Student: The target is the large ribosomal subunit protein uL11 from Pseudomonadota: MSRRIQARIKLRIPAGQANPSPPVGPILGQKGINIMNFCKTFNDRTRSIEKGTIVSASIHLYSDKNFDLIIKTSPTSELLKKFSGTEIGSPKPNSEKSGKISKNQIEKIAKIKMSDMNTRNLSSIMRSIEGTARSMGIKIEK

The starting design is a 64-residue minibinder: ESEELRMFKRHLAFNQFEIVYAKRKVAEKDGDNRAEYERYLRENQENARFNRMRVAELEEEERQ

Modelled complex:
């Protein structure tokens, strides 16, 4: 008989830095997941990624309390951080905007995503990236 | 070698590892989540292609 997925849990966890402390431990413990086993599995599977990089962990909890783990990275956010200069300095004292990016750089990111997403609408992709940049507090220059 | 190039190389290595993992999960008999792992496999293969392209592009730029 096949196991059934009982719950799907999505967490944002720093690569290689999952541990039983909050917020991971209480959330997973509430669902009956073996916290130490999860941390070991997650840290092993993210060991190639730069330590501390926030990744999305999708946990599929089965009825027998076993789980499957799907890990996804966000290339758009990482590219925006790289091009905007936010990685060079910590967030600047100005809490409104912490970095800046040019439209030429946004076009570069859009072309990269266009080849990956198999879409022909560069303008739509650029607007989506601009929206993401604004929500991250990145200033867009011409 | 820039930090950007190093980052993409690390993400490529992650994708390659996850492809191996996903292929194993797809091959498991009576797996409850086979279709999900088939999708995960395809996503990682696509991301590996993307990251490999970025690595090659950045290496060319840094030679010039």
């Amino acid at each position: 008989m096949s196991r059934r997925i009982q719950a799907r849990i999505k967490l944002r966890i720093p690569a290689g830095q999952a541990n039983p402390s909050p917020p991971v431990g209480p959330i997973l413990g509430q669902k009956g997941i073996n916290i130490m086993n999860f941390c070991k599995t997650f840290n092993d599977r993210t060991r190639s990624i730069e330590k501390g990089t926030i990744v999305s962990a999708s946990i599929h909890l089965y009825s027998d309390k076993n789980f499957d783990l799907i890990i996804k990275t966000s290339p758009t956010s990482e590219l925006l951080k790289k091009f905007s200069g936010t990685e060079i300095g910590s967030p600047k004292p100005n809490s409104e905007k912490s970095g800046k990016i040019s439209k030429n750089q946004i076009e570069k990111i859009a072309k990269i995503k266009m080849s990956d997403m198999n879409t022909r609408n560069l303008s739509s992709i650029m607007r989506s990236i601009e929206g993401t940049a604004r929500s991250m507090g990145i200033k867009i220059e011409k | 070698e820039s930090e950007e190039l190093r980052m993409f190389k690390r993400h490529l290595a992650f994708n390659q590892f996850e492809i191996v993992y996903a292929k194993r999960k797809v091959a498991e008999k009576d797996g409850d989540n086979r279709a999900e792992y088939e999708r995960y496999l395809r996503e990682n293969q696509e991301n590996a292609r993307f990251n490999r392209m970025r690595v090659a592009e950045l290496e060319e730029e840094e030679r010039q």

How does it sit?

Tutor: Two helices lie against the target. On the first, F14 packs against target I49 and I71, and E18 pairs with target R45. On the second, E36, Y37 and Y40 gather around I70 on a target strand, while F50 reaches target I112. All structures and outcomes here are computed, and would take experiments to confirm.

Student: Binder E43, on helix 2, forms a salt bridge with target K72. What does E43K do?

Tutor: Predicted binding is essentially unchanged. The bridge goes, the binder shifts and K43 grazes target D116. New contacts with target K111 may compensate. The start remains the reference, which only a higher-ranking variant replaces.

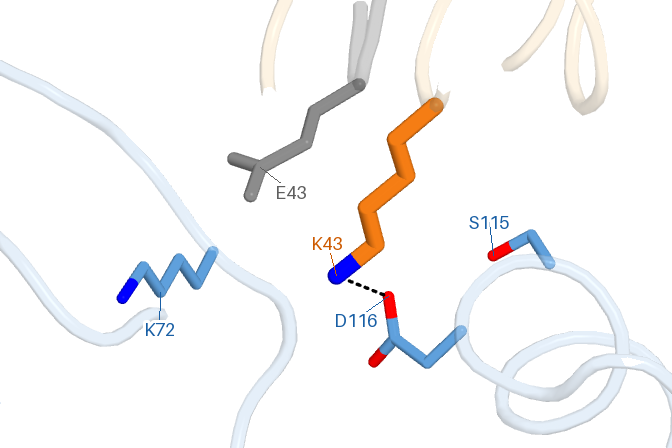
E43K is shown with the old side chain gray, the new one orange, and target K72, S115 and D116 blue. Each close-up shows one of several predicted models, with close polar atoms joined by dashes; only those that persist from model to model count as bonds in the text.

Student: What about E18Y, replacing helix 1's salt bridge to target R45?

Tutor: It scores far below the reference. No reliable placement emerges; perhaps the ring is too bulky for this polar contact.

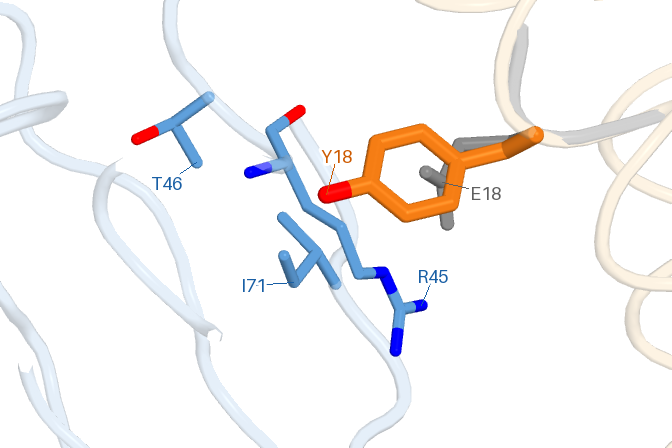
E18Y is overlaid on the earlier pose beside target R45, T46 and I71.

Student: R10, on helix 1, only brushes target S48 and E50. And R10G?

Tutor: Predicted binding is improved, making this the reference. G10 makes a backbone hydrogen bond to target S48, so shedding the long side chain may allow a closer approach.

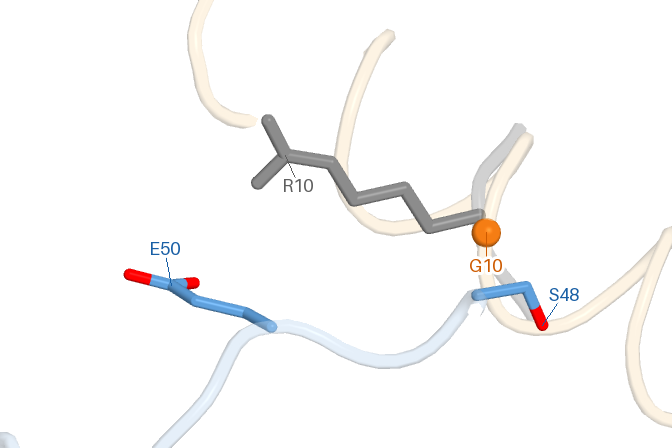
R10G is shown with target S48 and E50.

Student: Its neighbour H11 rests against target T73 and E78. How does H11Q fare?

Tutor: It comes out behind in the prediction. Q11 just skims target S48, the binder moves, and F50 leaves target I112. The histidine ring probably helps set the orientation.

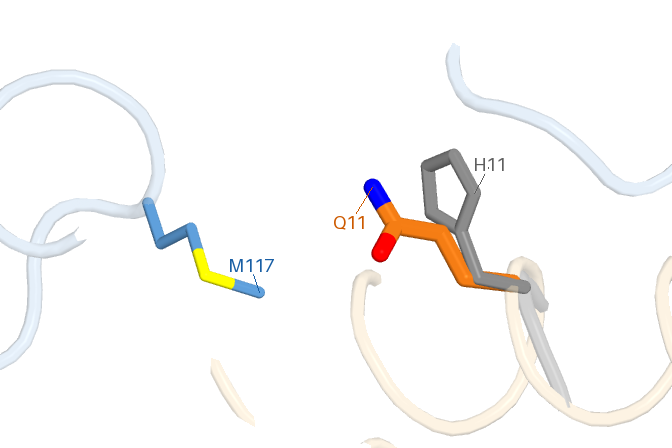
H11Q appears near target M117, with the old binder overlaid on the new pose.

Student: F14 contacts target R45, I49 and I71, while N33, on helix 2, touches target I5. What about F14Y/N33D?

Tutor: Predicted binding is greatly reduced, with no dependable pose. A hydroxyl or a charge could be unwelcome beside these isoleucines, but the two changes cannot be separated.

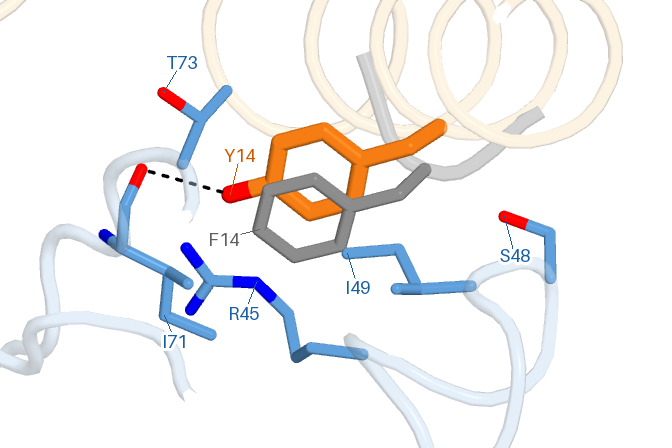
F14Y is shown among target R45, S48, I49 and I71.

Student: E4, early in helix 1, touches target K82. Y40 lies on target I70, I71 and K72, hydrogen-bonding to the I71 backbone. And E4W/Y40I?

Tutor: That variant scores far below the reference. W4 meets target F83, K108 and I112, while I40 keeps only target I70. Binder E36 loses its bonds to target R8 and H60, and Y37 leaves target I70. Either change could be disturbing the fit along the strands.

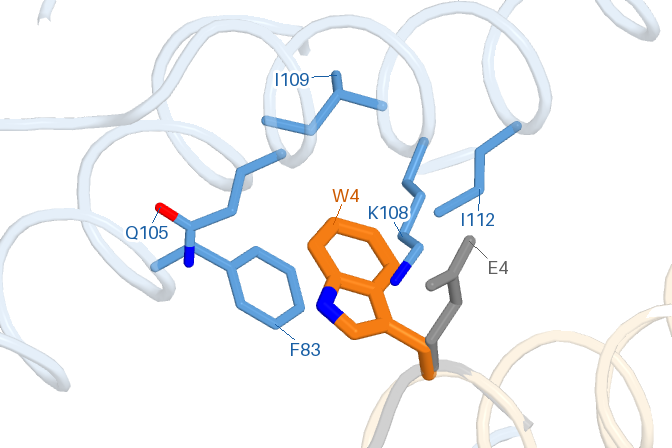
E4W appears near target F83, K108 and I112, with the old binder overlaid on the new pose.

Student: What if F14E alone replaces the ring lying on target I49 and I71?

Tutor: It falls far behind in the prediction and cannot be placed with confidence. Burying a carboxylate against hydrophobic side chains is probably costly.

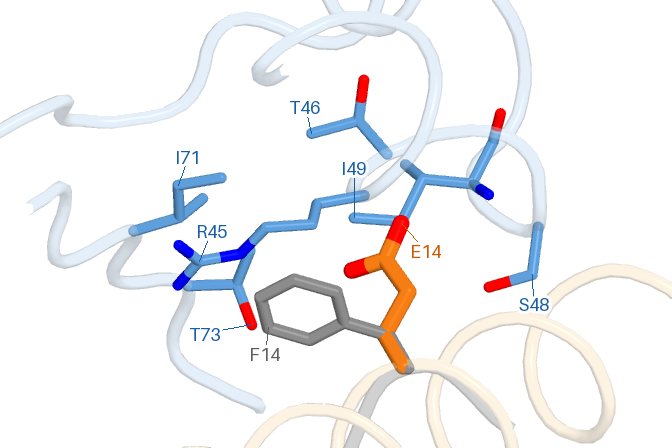
F14E is overlaid on the earlier pose among target R45, I49 and I71.

Student: And Y40V, at the tyrosine spanning target I70 to K72?

Tutor: It scores about level. V40 touches only target I70 in a shifted pose, where a new salt bridge from binder D32 to target R3 may offset the losses. So tyrosine is not indispensable here.

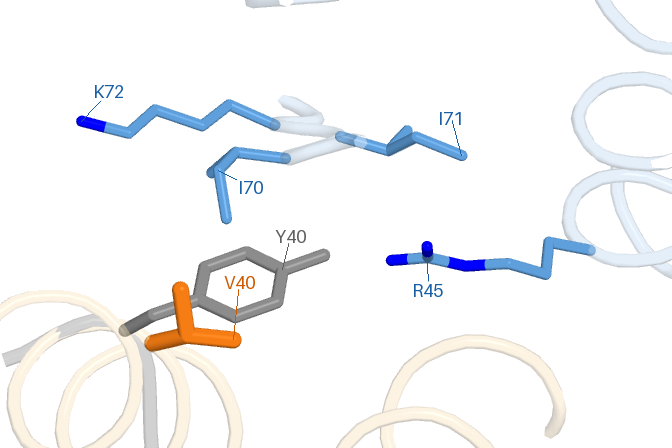
Y40V is shown with target I70, I71 and K72.

Student: Y21, on helix 1, leans on target R45. What does Y21T do?

Tutor: Predicted binding stays about the same. T21 has no lasting target contact, which suggests the ring contributes little in this design.

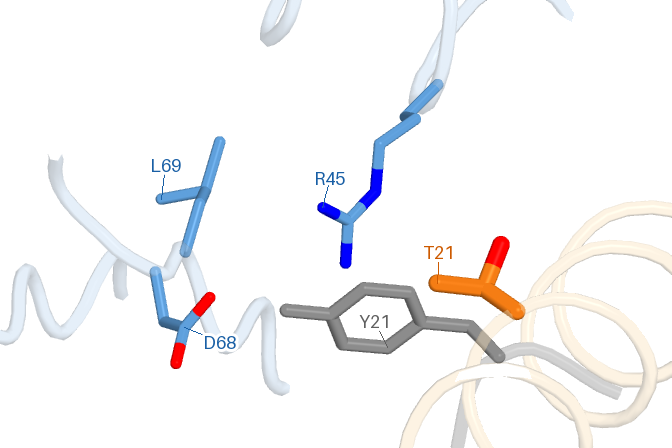
Y21T is shown with target R45, D68 and L69.

Student: E36 pairs with target R8, hydrogen-bonds to target H60 and touches target I70. What about E36D?

Tutor: The two designs rank about equally. The shorter acid still reaches R8 and rests on H60, which apparently suffices.

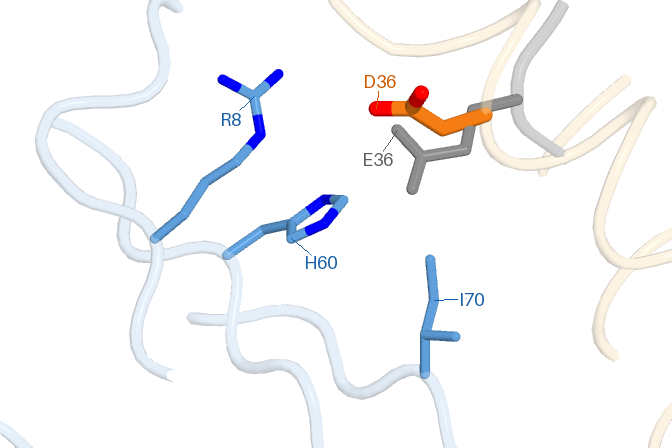
E36D is shown with target R8, H60 and I70.

Student: R54, late in helix 2, grazes target I112. How does R54D compare?

Tutor: It scores below the reference. D54 finds no stable partner, and the binder shifts, separating F50 from target I112 and F14 from target R45. The charge reversal may act through overall positioning.

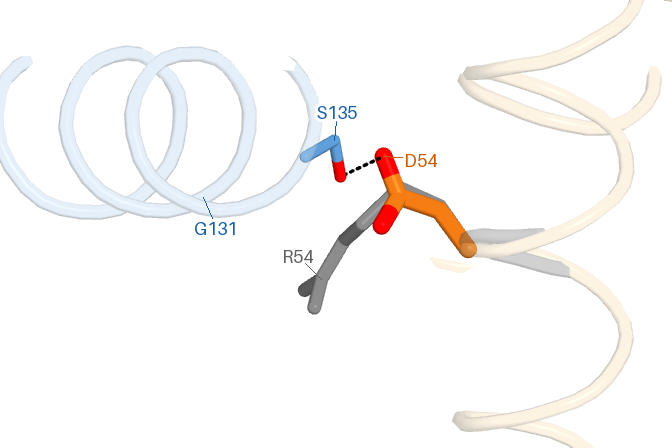
R54D appears near target G131 and S135, with the old binder overlaid on the new pose.

Student: On helix 2, Y37 lies against target D68 and I70 and hydrogen-bonds to D68, while E46 has no regular contact. And Y37F/E46D?

Tutor: The pair comes out ahead in the prediction, and both changes are carried forward. F37 keeps the packing, D46 brushes target D116, and binder Y21 gains hydrogen bonds to target D68 and the L69 backbone. Removing the hydroxyl may make room for Y21, though neither change is tested alone.

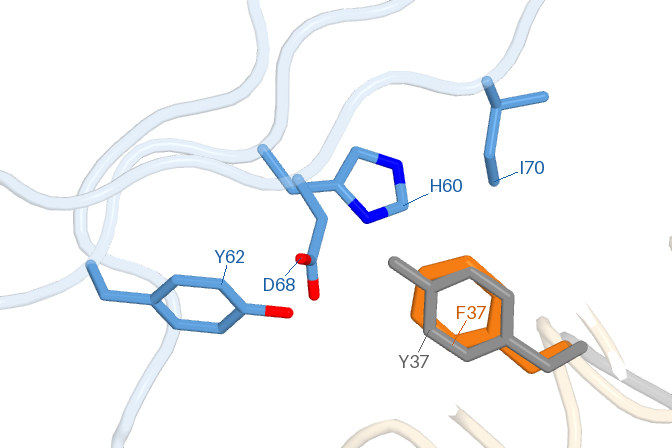
Y37F is shown with target H60, Y62, D68 and I70.

Student: N33 now touches target I5 and hydrogen-bonds to target Y62. What does N33L do?

Tutor: It scores above the reference and replaces it. L33 stays on I5, while binder K29 takes up a hydrogen bond to Y62 and a salt bridge with target D68. Leucine is plausibly a better partner for isoleucine.

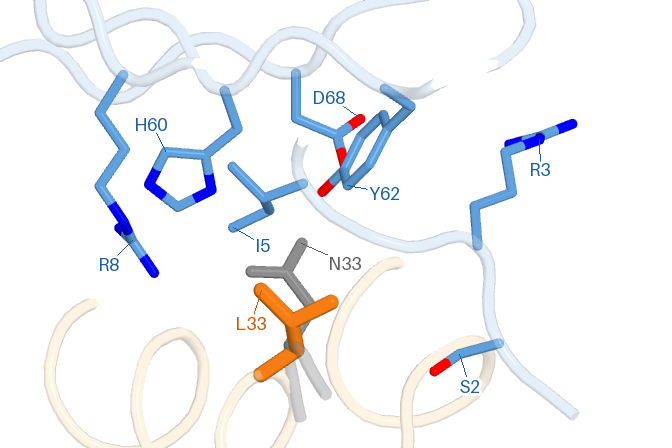
N33L is shown with target I5, Y62 and D68.

Student: F14 still sits against target R45, I49 and I71. What about F14L?

Tutor: Predicted binding is about unchanged, so phenylalanine stays. Leucine retains both isoleucine contacts and the backbone hydrogen bond to target S48, suggesting that hydrophobicity matters more than aromaticity.

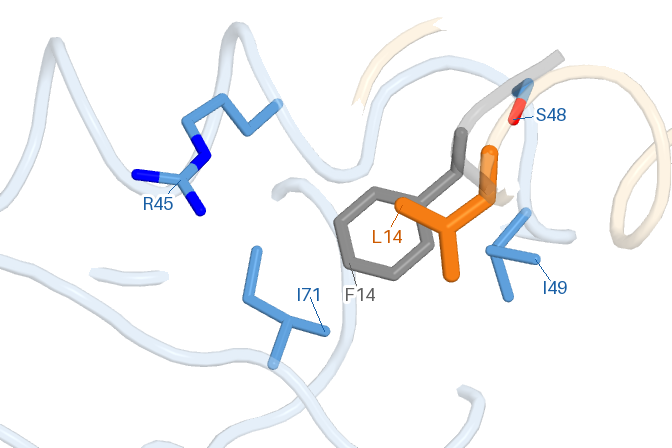
F14L is shown among target R45, S48, I49 and I71.

Student: D30, in the binder's loop, hydrogen-bonds to target S2. And D30L?

Tutor: Predicted binding drops sharply, and the pose becomes uncertain. Leucine's side chain cannot hydrogen-bond, and aspartate may also help shape the turn between the helices.

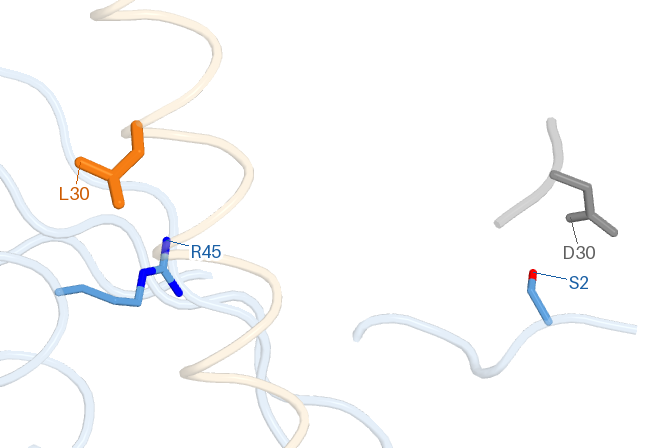
D30L is overlaid on the earlier pose with target S2 and R45.

Student: E18 pairs with target R45. Loop residue K29 bonds to target Y62 and D68 but sits near the like charge of target R3. What about E18Q/K29V?

Tutor: It roughly ties with the reference. Q18 hydrogen-bonds to R45, so a neutral polar partner seems adequate in this combination. V29 loses the lysine's contacts, perhaps offset by less repulsion from R3.

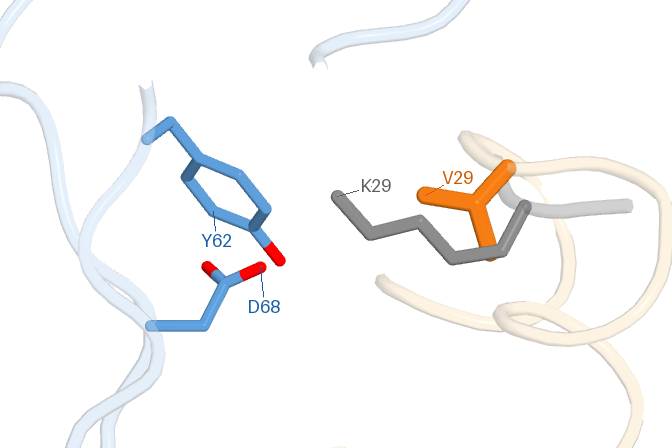
K29V is shown with target Y62 and D68.

Student: Y21 rests on target R45 and bonds to the target's L69 backbone. How does Y21D fare?

Tutor: Predicted binding is reduced, despite a new salt bridge to R45. The contacts alone don't explain it. Threonine is tolerated in an earlier reference, so the cost may lie in placing an acid near target D68, or in losing the backbone bond gained since.

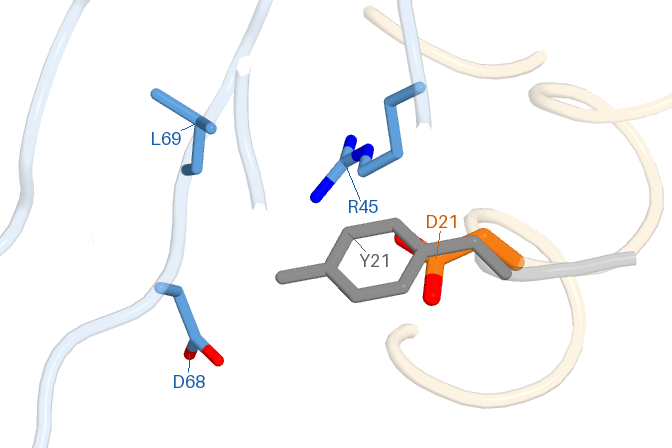
Y21D is shown with target R45, D68 and L69.

Student: Which design ranks highest overall?

Tutor: The one carrying R10G/N33L/Y37F/E46D, which scores far above the start and has a confidently predicted interface: ESEELRMFKGHLAFNQFEIVYAKRKVAEKDGDLRAEFERYLRENQDNARFNRMRVAELEEEERQ

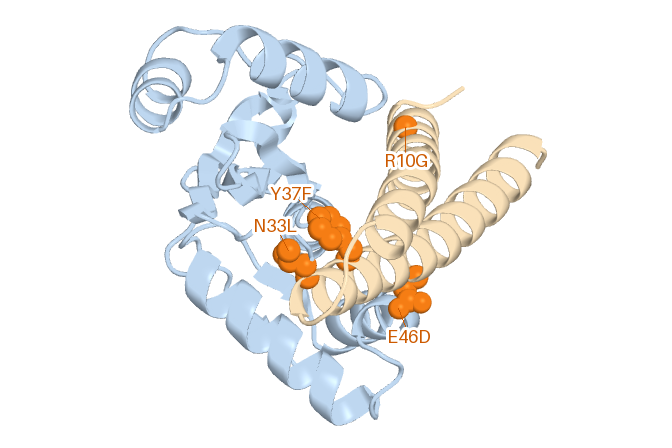
The final complex shows the target pale blue and the binder pale orange, with side chains that differ from the start as orange spheres.

Student: What does this target want from a binder?

Tutor: The predictions favor hydrophobic packing bordered by polar contacts. That means phenylalanine or leucine at binder position 14 against target I49 and I71, leucine at 33 against target I5, and phenylalanine at 37, introduced alongside D46, against target I70. They also favor glycine at 10 beside target S48, a slim polar partner for target R45 at 18, and keeping binder H11, D30 and R54. Positions 36, 40 and 43 each tolerate the single change tried. The things to avoid are an acid at 14, 21 or 54, tyrosine at 18 and leucine at 30.